Changes to an antibody Fv against an AsnC family regulator

The target is an AsnC family transcriptional regulator from Paracoccaceae: MHCVFVQFRCTPGKTYEVARAIYDREIVSELFSTSGDWDLIAKVYIPADEDVGHYLSENLFGVPDIVRTLTTMTFKAF

The starting binder, with VH and VL each numbered sequentially: VH: QVQLVQSGAEVKKPGESVKVSCKASGYTSTPLFIHWVRQAPGQGLEWMGWIIIDYGTTQYNEKFKGRVTITADKSTSTAYMELSSLRSEDTAVYYCARGVLRLKYWGQGTTVTVSS VL: DIQMTQSPSSLSASVGDRVTITCKASQNIFFMLAWYQQKPGKAPKLLISSASRLQSGVPSRFSGSGSGTDFTLTISSLQPEDFATYFCQQSAGTSWTFGQGTKVEIK

Predicted complex (target, then binder):
């Protein structure tokens, strides 16, 4: 597995604080603010020997003010 | 204890190539991104690119694209930076460093001297 | 590419002085800025990430502030071991860039 994309819905008014906390976890290679139903999207390269769900839960989803997430798995980059 | 150990100093002639190694050891939960950063004598720091050792995925500074090749050997956790068509202005200390968004762990540096 | 401009290029200061170094980005980089210290013959050492987050083991006399395009590194009371060159670095673009450096010298 090459990488996953994680979308975040944040507590209203907290998106910058959430973005900074995500960056500080040092696992996200790219992070963008987005419009629509989601506030942020992140690109995460999962270490080869890690379970995706466990890795994200242990390292990312503990950030305060994340309301919900959607993880999109990828299999091949073209 | 994260450690990055680089290969030894190199003396090269213009037009030659150099390949510097960087062996990574120690555990962290962050992805194994290895960056290459060079510093010419008395000058600042210049980012050259990164590789993810596990996947071989790379990103290059456009300035060096075409002359630099960054590769990895996953089995030994070693990254390599090869710079071709060397010129005297490529004389520098070449560092490898580990980090995703900032560089917390650095190798000792490898001095590459390009002279005729 | 995002250009990072530091000021001043060098400064002379005495032990105990308050030192301020600035870094200006050519476009908005939000909080995506790190500060490094480098002593002669040594690799850079990360001091501050995300504009203001002090790294573990770095003395509290170091602080960072700013967002957007204007950033500041402050040393509240300069110590002998702080005489070094300081660099800022942005990670907002696809190519990373460093400031040209600020050399802090003994007065």
């Amino acid at each position: 597995m090459h990488c996953v994309f994680v979308q975040f819905r944040c507590t209203p008014g907290k998106t910058y604080e959430v973005a900074r906390a995500i960056y500080d976890r040092e696992i996200v290679s790219e992070l963008f603010s987005t419009s629509g139903d989601w506030d942020l999207i992140a690109k995460v390269y999962i270490p080869a020997d890690e379970d995706v769900g466990h890795y994200l839960s242990e390292n990312l989803f503990g950030v305060p003010d994340i309301v919900r997430t959607l993880t999109t798995m990828t299999f091949k980059a073209f | 204890q994260v450690q990055l150990v680089q290969s030894g100093a190199e003396v090269k002639k213009p037009g030659e190539s150099v390949k510097v190694s960087c062996k990574a050891s120690g555990y962290t939960s962050t992805p194994l991104f290895i960056h290459w950063v060079r510093q010419a004598p008395g000058q600042g720091l210049e980012w050259m690119g990164w590789i993810i050792i596990d996947y071989g995925t790379t990103q290059y500074n456009e300035k060096f694209k075409g002359r630099v090749t960054i590769t990895a050997d996953k089995s030994t956790s070693t990254a390599y930076m090869e710079l071709s068509s060397l010129r005297s202005e490529d004389t520098a200390v070449y560092y490898c460093a580990r980090g995703v968004l900032r560089l917390k762990y650095w190798g000792q540096g490898t001095t590459v001297t390009v002279s005729s | 590419d995002i250009q990072m401009t530091q000021s001043p290029s060098s400064l002379s200061a005495s032990v105990g002085d308050r030192v301020t170094i600035t870094c200006k980005a050519s476009q908005n980089i939000f909080f995506m800025l790190a500060w490094y210290q480098q002593k002669p013959g040594k690799a850079p050492k990360l001091l501050i990430s995300s504009a203001s987050r002090l790294q573990s083991g770095v003395p509290s006399r170091f602080s960072g502030s700013g967002s957007g395009t204007d950033f500041t590194l402050t040393i509240s009371s300069l110590q002998p071991e702080d005489f070094a060159t300081y660099f800022c670095q942005q990670s907002a673009g696809t190519s990373w860039t460093f400031g040209q450096g600020t050399k802090v010298e003994i007065k």

Every structure and outcome here is a computed prediction, not a laboratory measurement.

1. VH Phe33 rests against target Tyr45. Which way does affinity move on changing phenylalanine 33 to valine? Prediction: Sharply downward. Valine makes no lasting contact, probably because it is too short to reach the tyrosine ring.

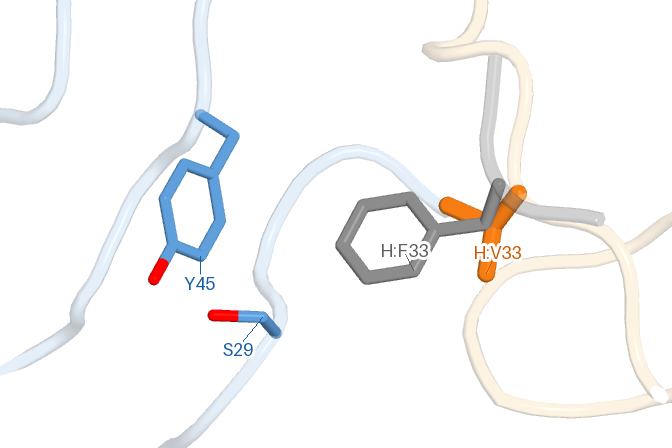
VH phenylalanine 33 to valine near target Ser29 and Tyr45, with the old side chain gray, the new orange and the target blue. These views use one predicted model apiece and draw its polar contacts as dashes; a bond that most other predictions lack is treated as absent in the text.

2. VH Val100 touches target Glu26 and Ser29, VL Ser52 hydrogen-bonds to target Arg20, and VL Arg53 salt-bridges target Asp24. Does changing valine 100 to tyrosine, serine 52 to tryptophan and arginine 53 to asparagine strengthen binding? Prediction: No, it weakens. Both new rings find contacts, but the Arg20 bond, the salt bridge and a backbone bond to Glu26 disappear. Any of these losses could contribute.

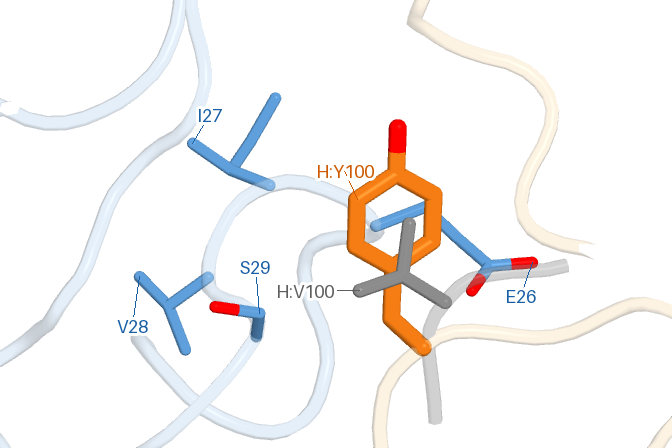
VH valine 100 to tyrosine, with target Glu26 through Ser29.

3. VH Phe33 meets target Tyr45, while VH Gly99 grazes target Glu26 and VH Val100 bonds to it. Is a variant changing phenylalanine 33 to leucine, glycine 99 to threonine and valine 100 to leucine stronger or weaker than the incumbent? Prediction: Much weaker. No reliable binding pose emerges, so contacts cannot explain the drop.

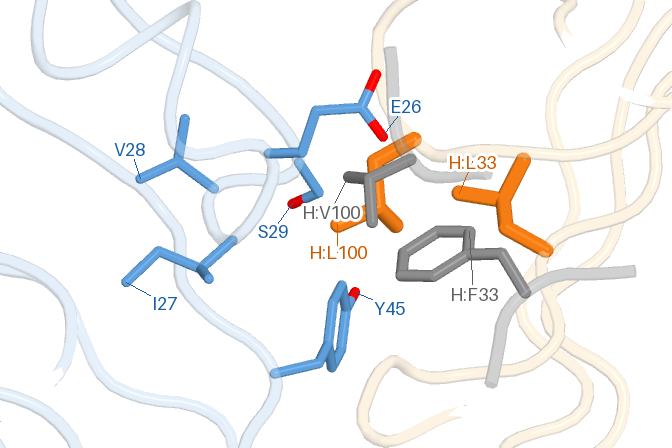
VH valine 100 to leucine and phenylalanine 33 to leucine, with target Glu26 through Ser29 and Tyr45.

4. VH Val100 lies against target Glu26 and Ser29. Is the effect of valine 100 to isoleucine on affinity positive, negative or null? Prediction: Positive, and this variant becomes the incumbent. Isoleucine keeps those contacts and the backbone bond to Glu26, and also reaches target Ile27. Its extra carbon probably improves nonpolar packing between CDR-H3 and this target loop.

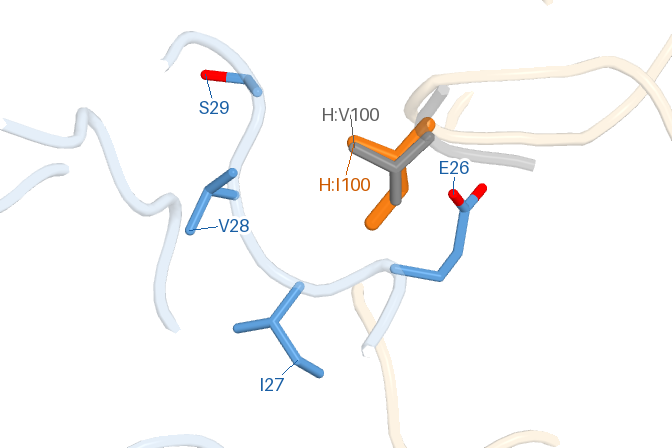
VH valine 100 to isoleucine, with target Glu26 through Ser29.

5. VH Phe33 now touches target Ser29 and Tyr45. Where does affinity go with phenylalanine 33 to tryptophan? Prediction: It stays about level, and the change is not kept. The larger ring has the same partners and apparently adds nothing useful.

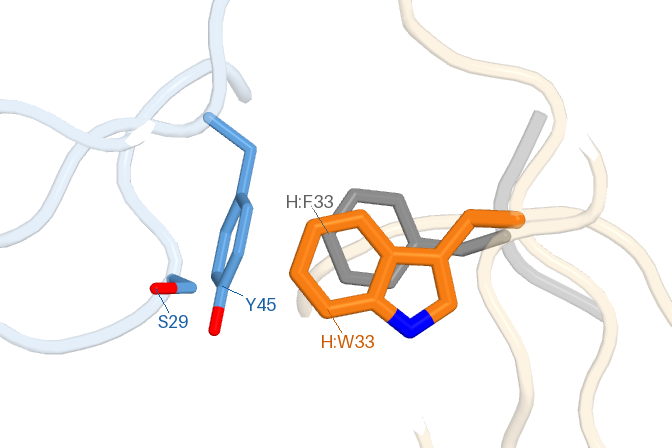
VH phenylalanine 33 to tryptophan, with target Ser29 and Tyr45.

6. VH Asp54, in CDR-H2, has no stable contact in the incumbent. Does aspartate 54 to glutamate strengthen binding? Prediction: No, binding is about the same, and aspartate stays. The longer side chain reaches target Ala48 and hydrogen-bonds to its backbone, perhaps gaining too little to outweigh lost flexibility and hydration.

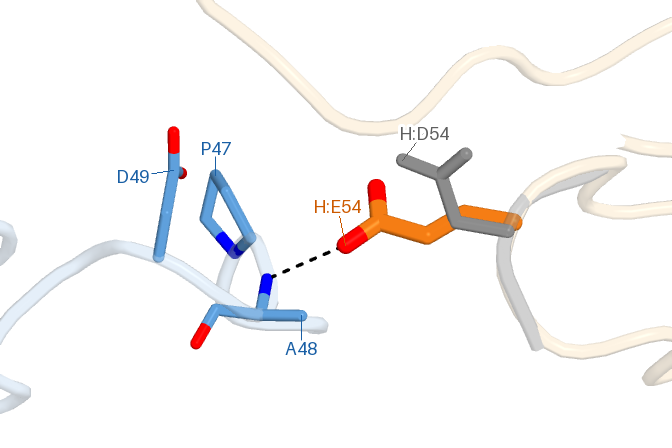
VH aspartate 54 to glutamate, with target Pro47, Ala48 and Asp49.

7. VH Phe33 and Thr57 contact target Tyr45, and VL Ser91 hydrogen-bonds to target Tyr23. Is binding stronger or weaker with phenylalanine 33 to tryptophan, threonine 57 to valine and serine 91 to threonine? Prediction: Weaker. All three keep their partners, but VH Tyr55 trades target His2 and Ala48 for Met1. That shift may matter, though no single change can be blamed.

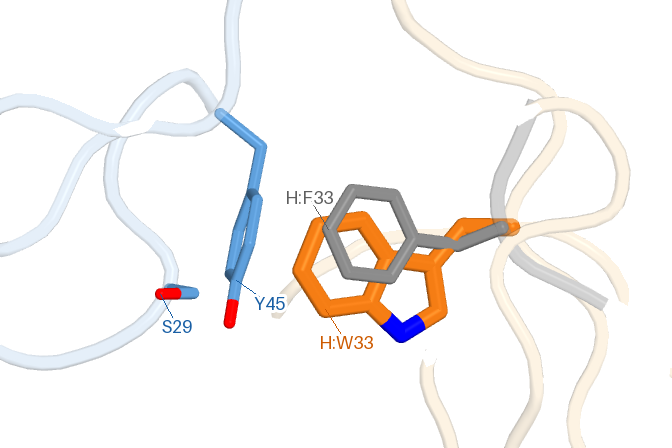
VH phenylalanine 33 to tryptophan, with target Ser29 and Tyr45.

8. VH Thr57 touches target Tyr45, VH Leu101 nestles among target Tyr23, Val28 and Ser29, and VL Phe30 meets target Tyr16. What is the effect on affinity of threonine 57 to leucine, leucine 101 to glutamate and phenylalanine 30 to tryptophan? Prediction: Strongly negative. VH Leu57 and VL Trp30 retain their partners, while VH Glu101 leaves Val28 and Ser29 and sits near target Glu26. Charge repulsion and lost hydrophobic packing are plausible causes, though the glutamate is not tested alone.

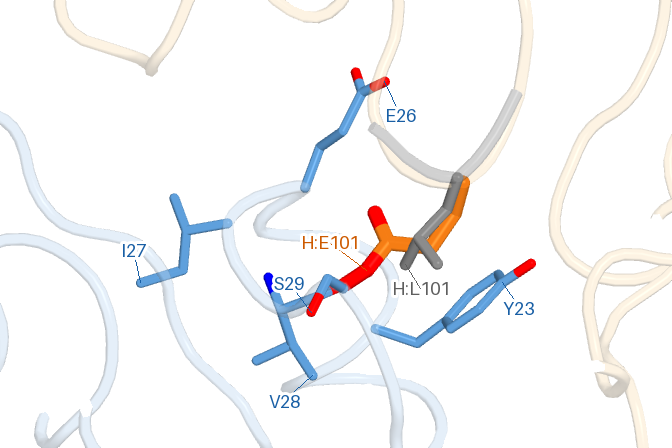
VH leucine 101 to glutamate, with target Tyr23 and Glu26 through Ser29.

9. VH Ile52 contacts target Tyr45, VH Gly99 skims target Glu26, and VH Leu101 meets target Tyr23, Val28 and Ser29. Which way does affinity move with isoleucine 52 to methionine, glycine 99 to proline and leucine 101 to isoleucine? Prediction: Steeply downward. The binder cannot be placed with confidence. Proline might distort CDR-H3, but there are no dependable contacts to confirm this.

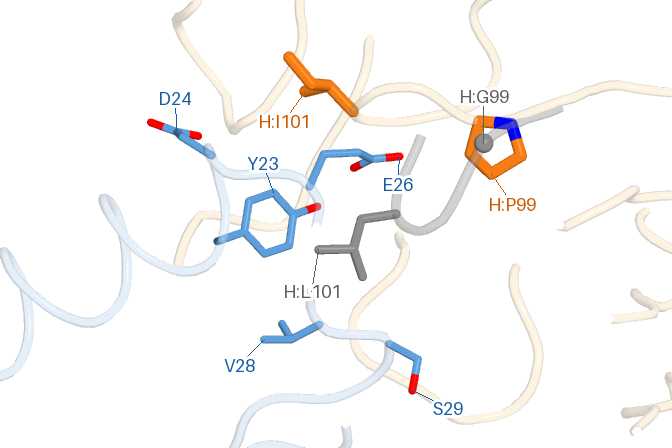
VH leucine 101 to isoleucine and glycine 99 to proline, overlaid on the earlier pose with target Tyr23, Asp24, Glu26, Val28 and Ser29.

10. VH Ile100 presses against target Glu26, Ile27 and Ser29. Does isoleucine 100 to threonine strengthen binding? Prediction: No, binding gets weaker. Threonine hydrogen-bonds to the Glu26 backbone but gives up the packing, and VH Leu101 loses its backbone bond to Glu26. The site appears to prefer a nonpolar side chain of suitable shape.

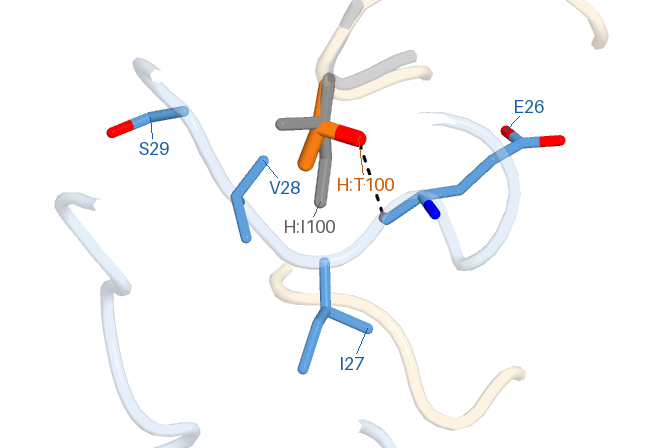
VH isoleucine 100 to threonine, with target Glu26 through Ser29.

11. VH Ser29 brushes target Pro47 and Tyr55, VH Phe33 meets target Ser29 and Tyr45, and VL Met32 touches target Tyr23 and Leu31. Is binding stronger or weaker with VH serine 29 to alanine, VH phenylalanine 33 to valine and VL methionine 32 to aspartate? Prediction: Far weaker. No trustworthy pose results. The valine is already costly alone, and a charge beside Tyr23 and Leu31 may add to the penalty.

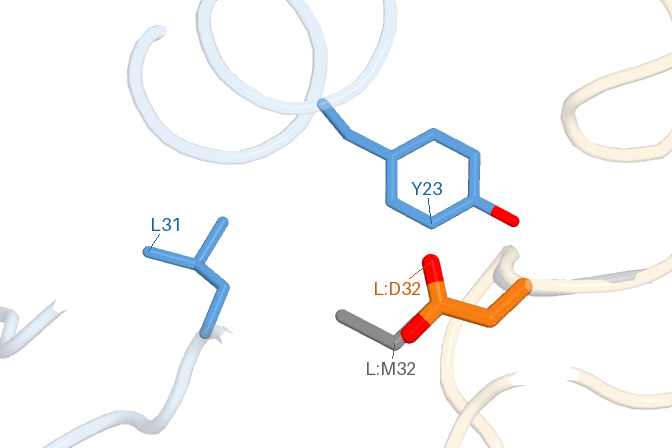
VL methionine 32 to aspartate, overlaid on the earlier pose with target Tyr23 and Leu31.

12. VH Lys104 has no lasting target contact, VL Ser52 now only grazes target Arg20, and VL Ser91 bonds to target Tyr23. What is the effect on affinity of lysine 104 to aspartate, serine 52 to aspartate and serine 91 to threonine? Prediction: Positive, and all three join the incumbent. VL Asp52 forms a salt bridge with Arg20, VL Thr91 keeps the Tyr23 bond, and VH Asp104 stays off the target. VH Arg102 exchanges its salt bridge with target Glu26 for a bond to the target Asp24 backbone. The new charge pair is a plausible contributor, but its share is not isolated.

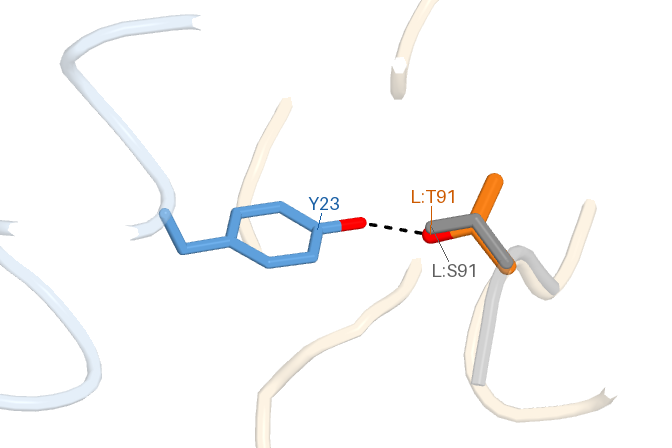
VL serine 91 to threonine, with target Tyr23.

13. VH Phe33 and Thr57 lie against target Tyr45, while VL Leu33 has no regular target partner. Where does affinity go with VH phenylalanine 33 to tryptophan, VH threonine 57 to valine and VL leucine 33 to valine? Prediction: Downward. Both VH positions keep Tyr45, VH Val57 adds target Met1, and VL Val33 remains out of contact. VH Pro31 loses target Tyr45 and Pro47, suggesting a poorer fit for CDR-H1.

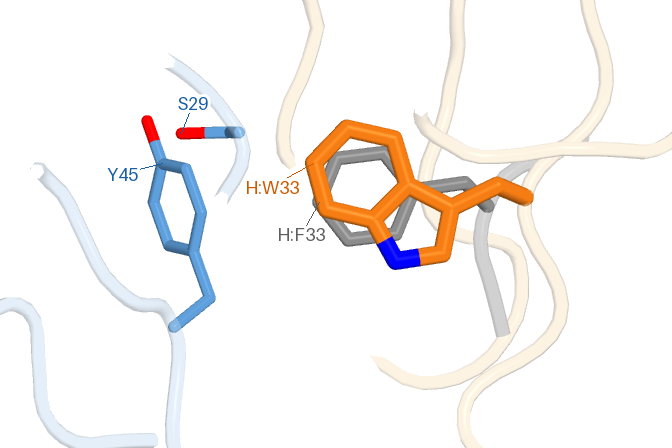
VH phenylalanine 33 to tryptophan, with target Ser29 and Tyr45.

14. VL Ala92, in CDR-L3, makes no persistent target contact. Does alanine 92 to arginine strengthen binding? Prediction: No, it stays about the same, and alanine remains. Arginine finds no partner either, which probably explains the small effect.

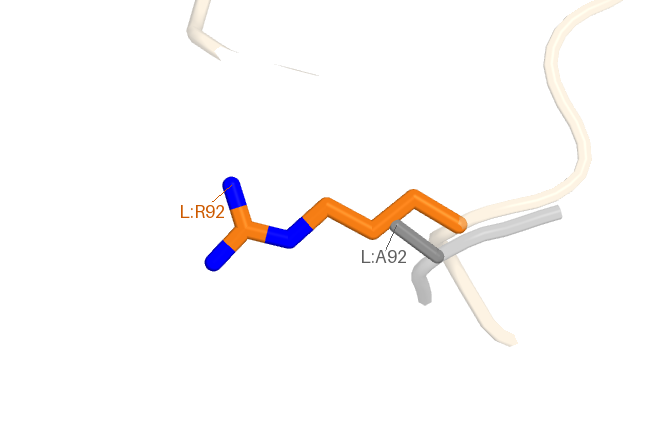
VL alanine 92 to arginine, with no target residue near enough to draw.

15. VH Phe33 still touches target Ser29 and Tyr45. Is the variant with only phenylalanine 33 to tryptophan a stronger or weaker binder than the present incumbent? Prediction: Weaker. Tryptophan keeps both partners, so the contacts do not explain why a previously neutral change now carries a cost.

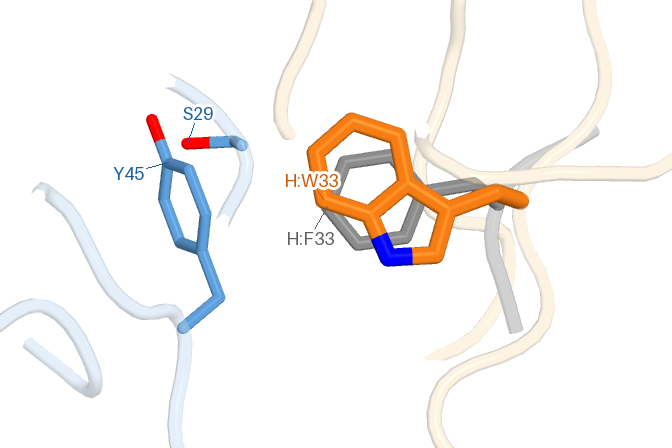
VH phenylalanine 33 to tryptophan, with target Ser29 and Tyr45.

16. VL Phe31 spans target Tyr16, Ala19, Arg20 and Tyr23 along a helix, where VL Met32 meets Tyr23 and VL Asp52 pairs with Arg20. What is the effect on affinity of phenylalanine 31 to tyrosine, methionine 32 to phenylalanine and aspartate 52 to asparagine? Prediction: Strongly negative. VL Tyr31 keeps only Arg20, VL Phe32 touches Ala19 and Tyr23, and VL Asn52 replaces the salt bridge with a hydrogen bond. Crowded rings and the missing charge may both contribute.

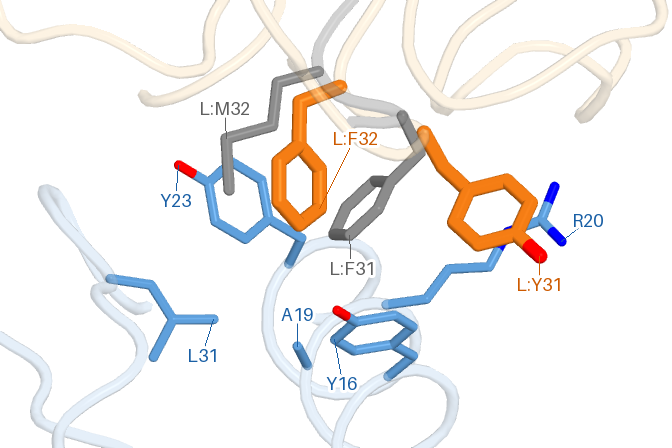
VL phenylalanine 31 to tyrosine and methionine 32 to phenylalanine, with target Tyr16, Ala19, Arg20, Tyr23 and Leu31.

The best predicted binder is variant 12, carrying VH Ile100 and Asp104 with VL Asp52 and Thr91: VH: QVQLVQSGAEVKKPGESVKVSCKASGYTSTPLFIHWVRQAPGQGLEWMGWIIIDYGTTQYNEKFKGRVTITADKSTSTAYMELSSLRSEDTAVYYCARGILRLDYWGQGTTVTVSS VL: DIQMTQSPSSLSASVGDRVTITCKASQNIFFMLAWYQQKPGKAPKLLISSADRLQSGVPSRFSGSGSGTDFTLTISSLQPEDFATYFCQQTAGTSWTFGQGTKVEIK

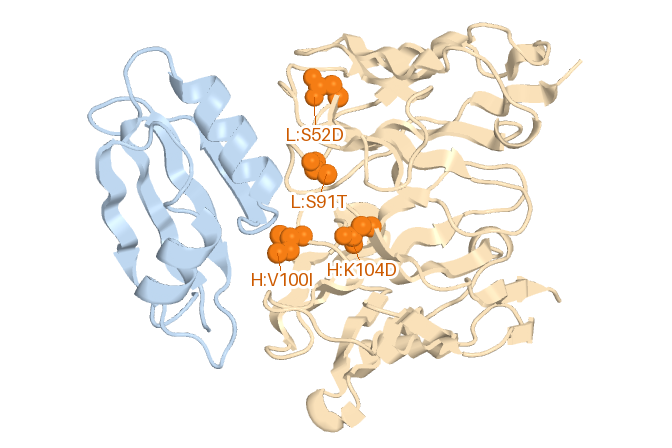
The final complex, with the target pale blue, the binder pale orange and side chains that differ from the start as orange spheres.

What does this target want from a binder? The predictions favor nonpolar side chains along target Glu26 to Ser29, supplied by VH Ile100 and Leu101, whose backbones also bond to Glu26. At target Tyr45 they favor phenylalanine at VH 33, accompanied by VH Pro31, Trp50, Ile52 and Thr57, while VH Tyr55 bonds to the adjoining target loop. Along the target helix, the favored design lays VL Phe30, Phe31 and Met32 against the face bearing Tyr16 and Tyr23, and offers Tyr23 a hydroxyl from VL Thr91. It also matches charges, pairing VL Asp52 with target Arg20 and VL Arg53 with target Asp24.

The predictions argue against valine at VH 33 and threonine at VH 100, and tryptophan at VH 33 is neutral at best. Less certainly, because these changes come in groups, they discourage replacing VH Gly99, placing an acid at VH 101 or VL 32, enlarging VL 31 and 32 together, or removing either VL salt bridge.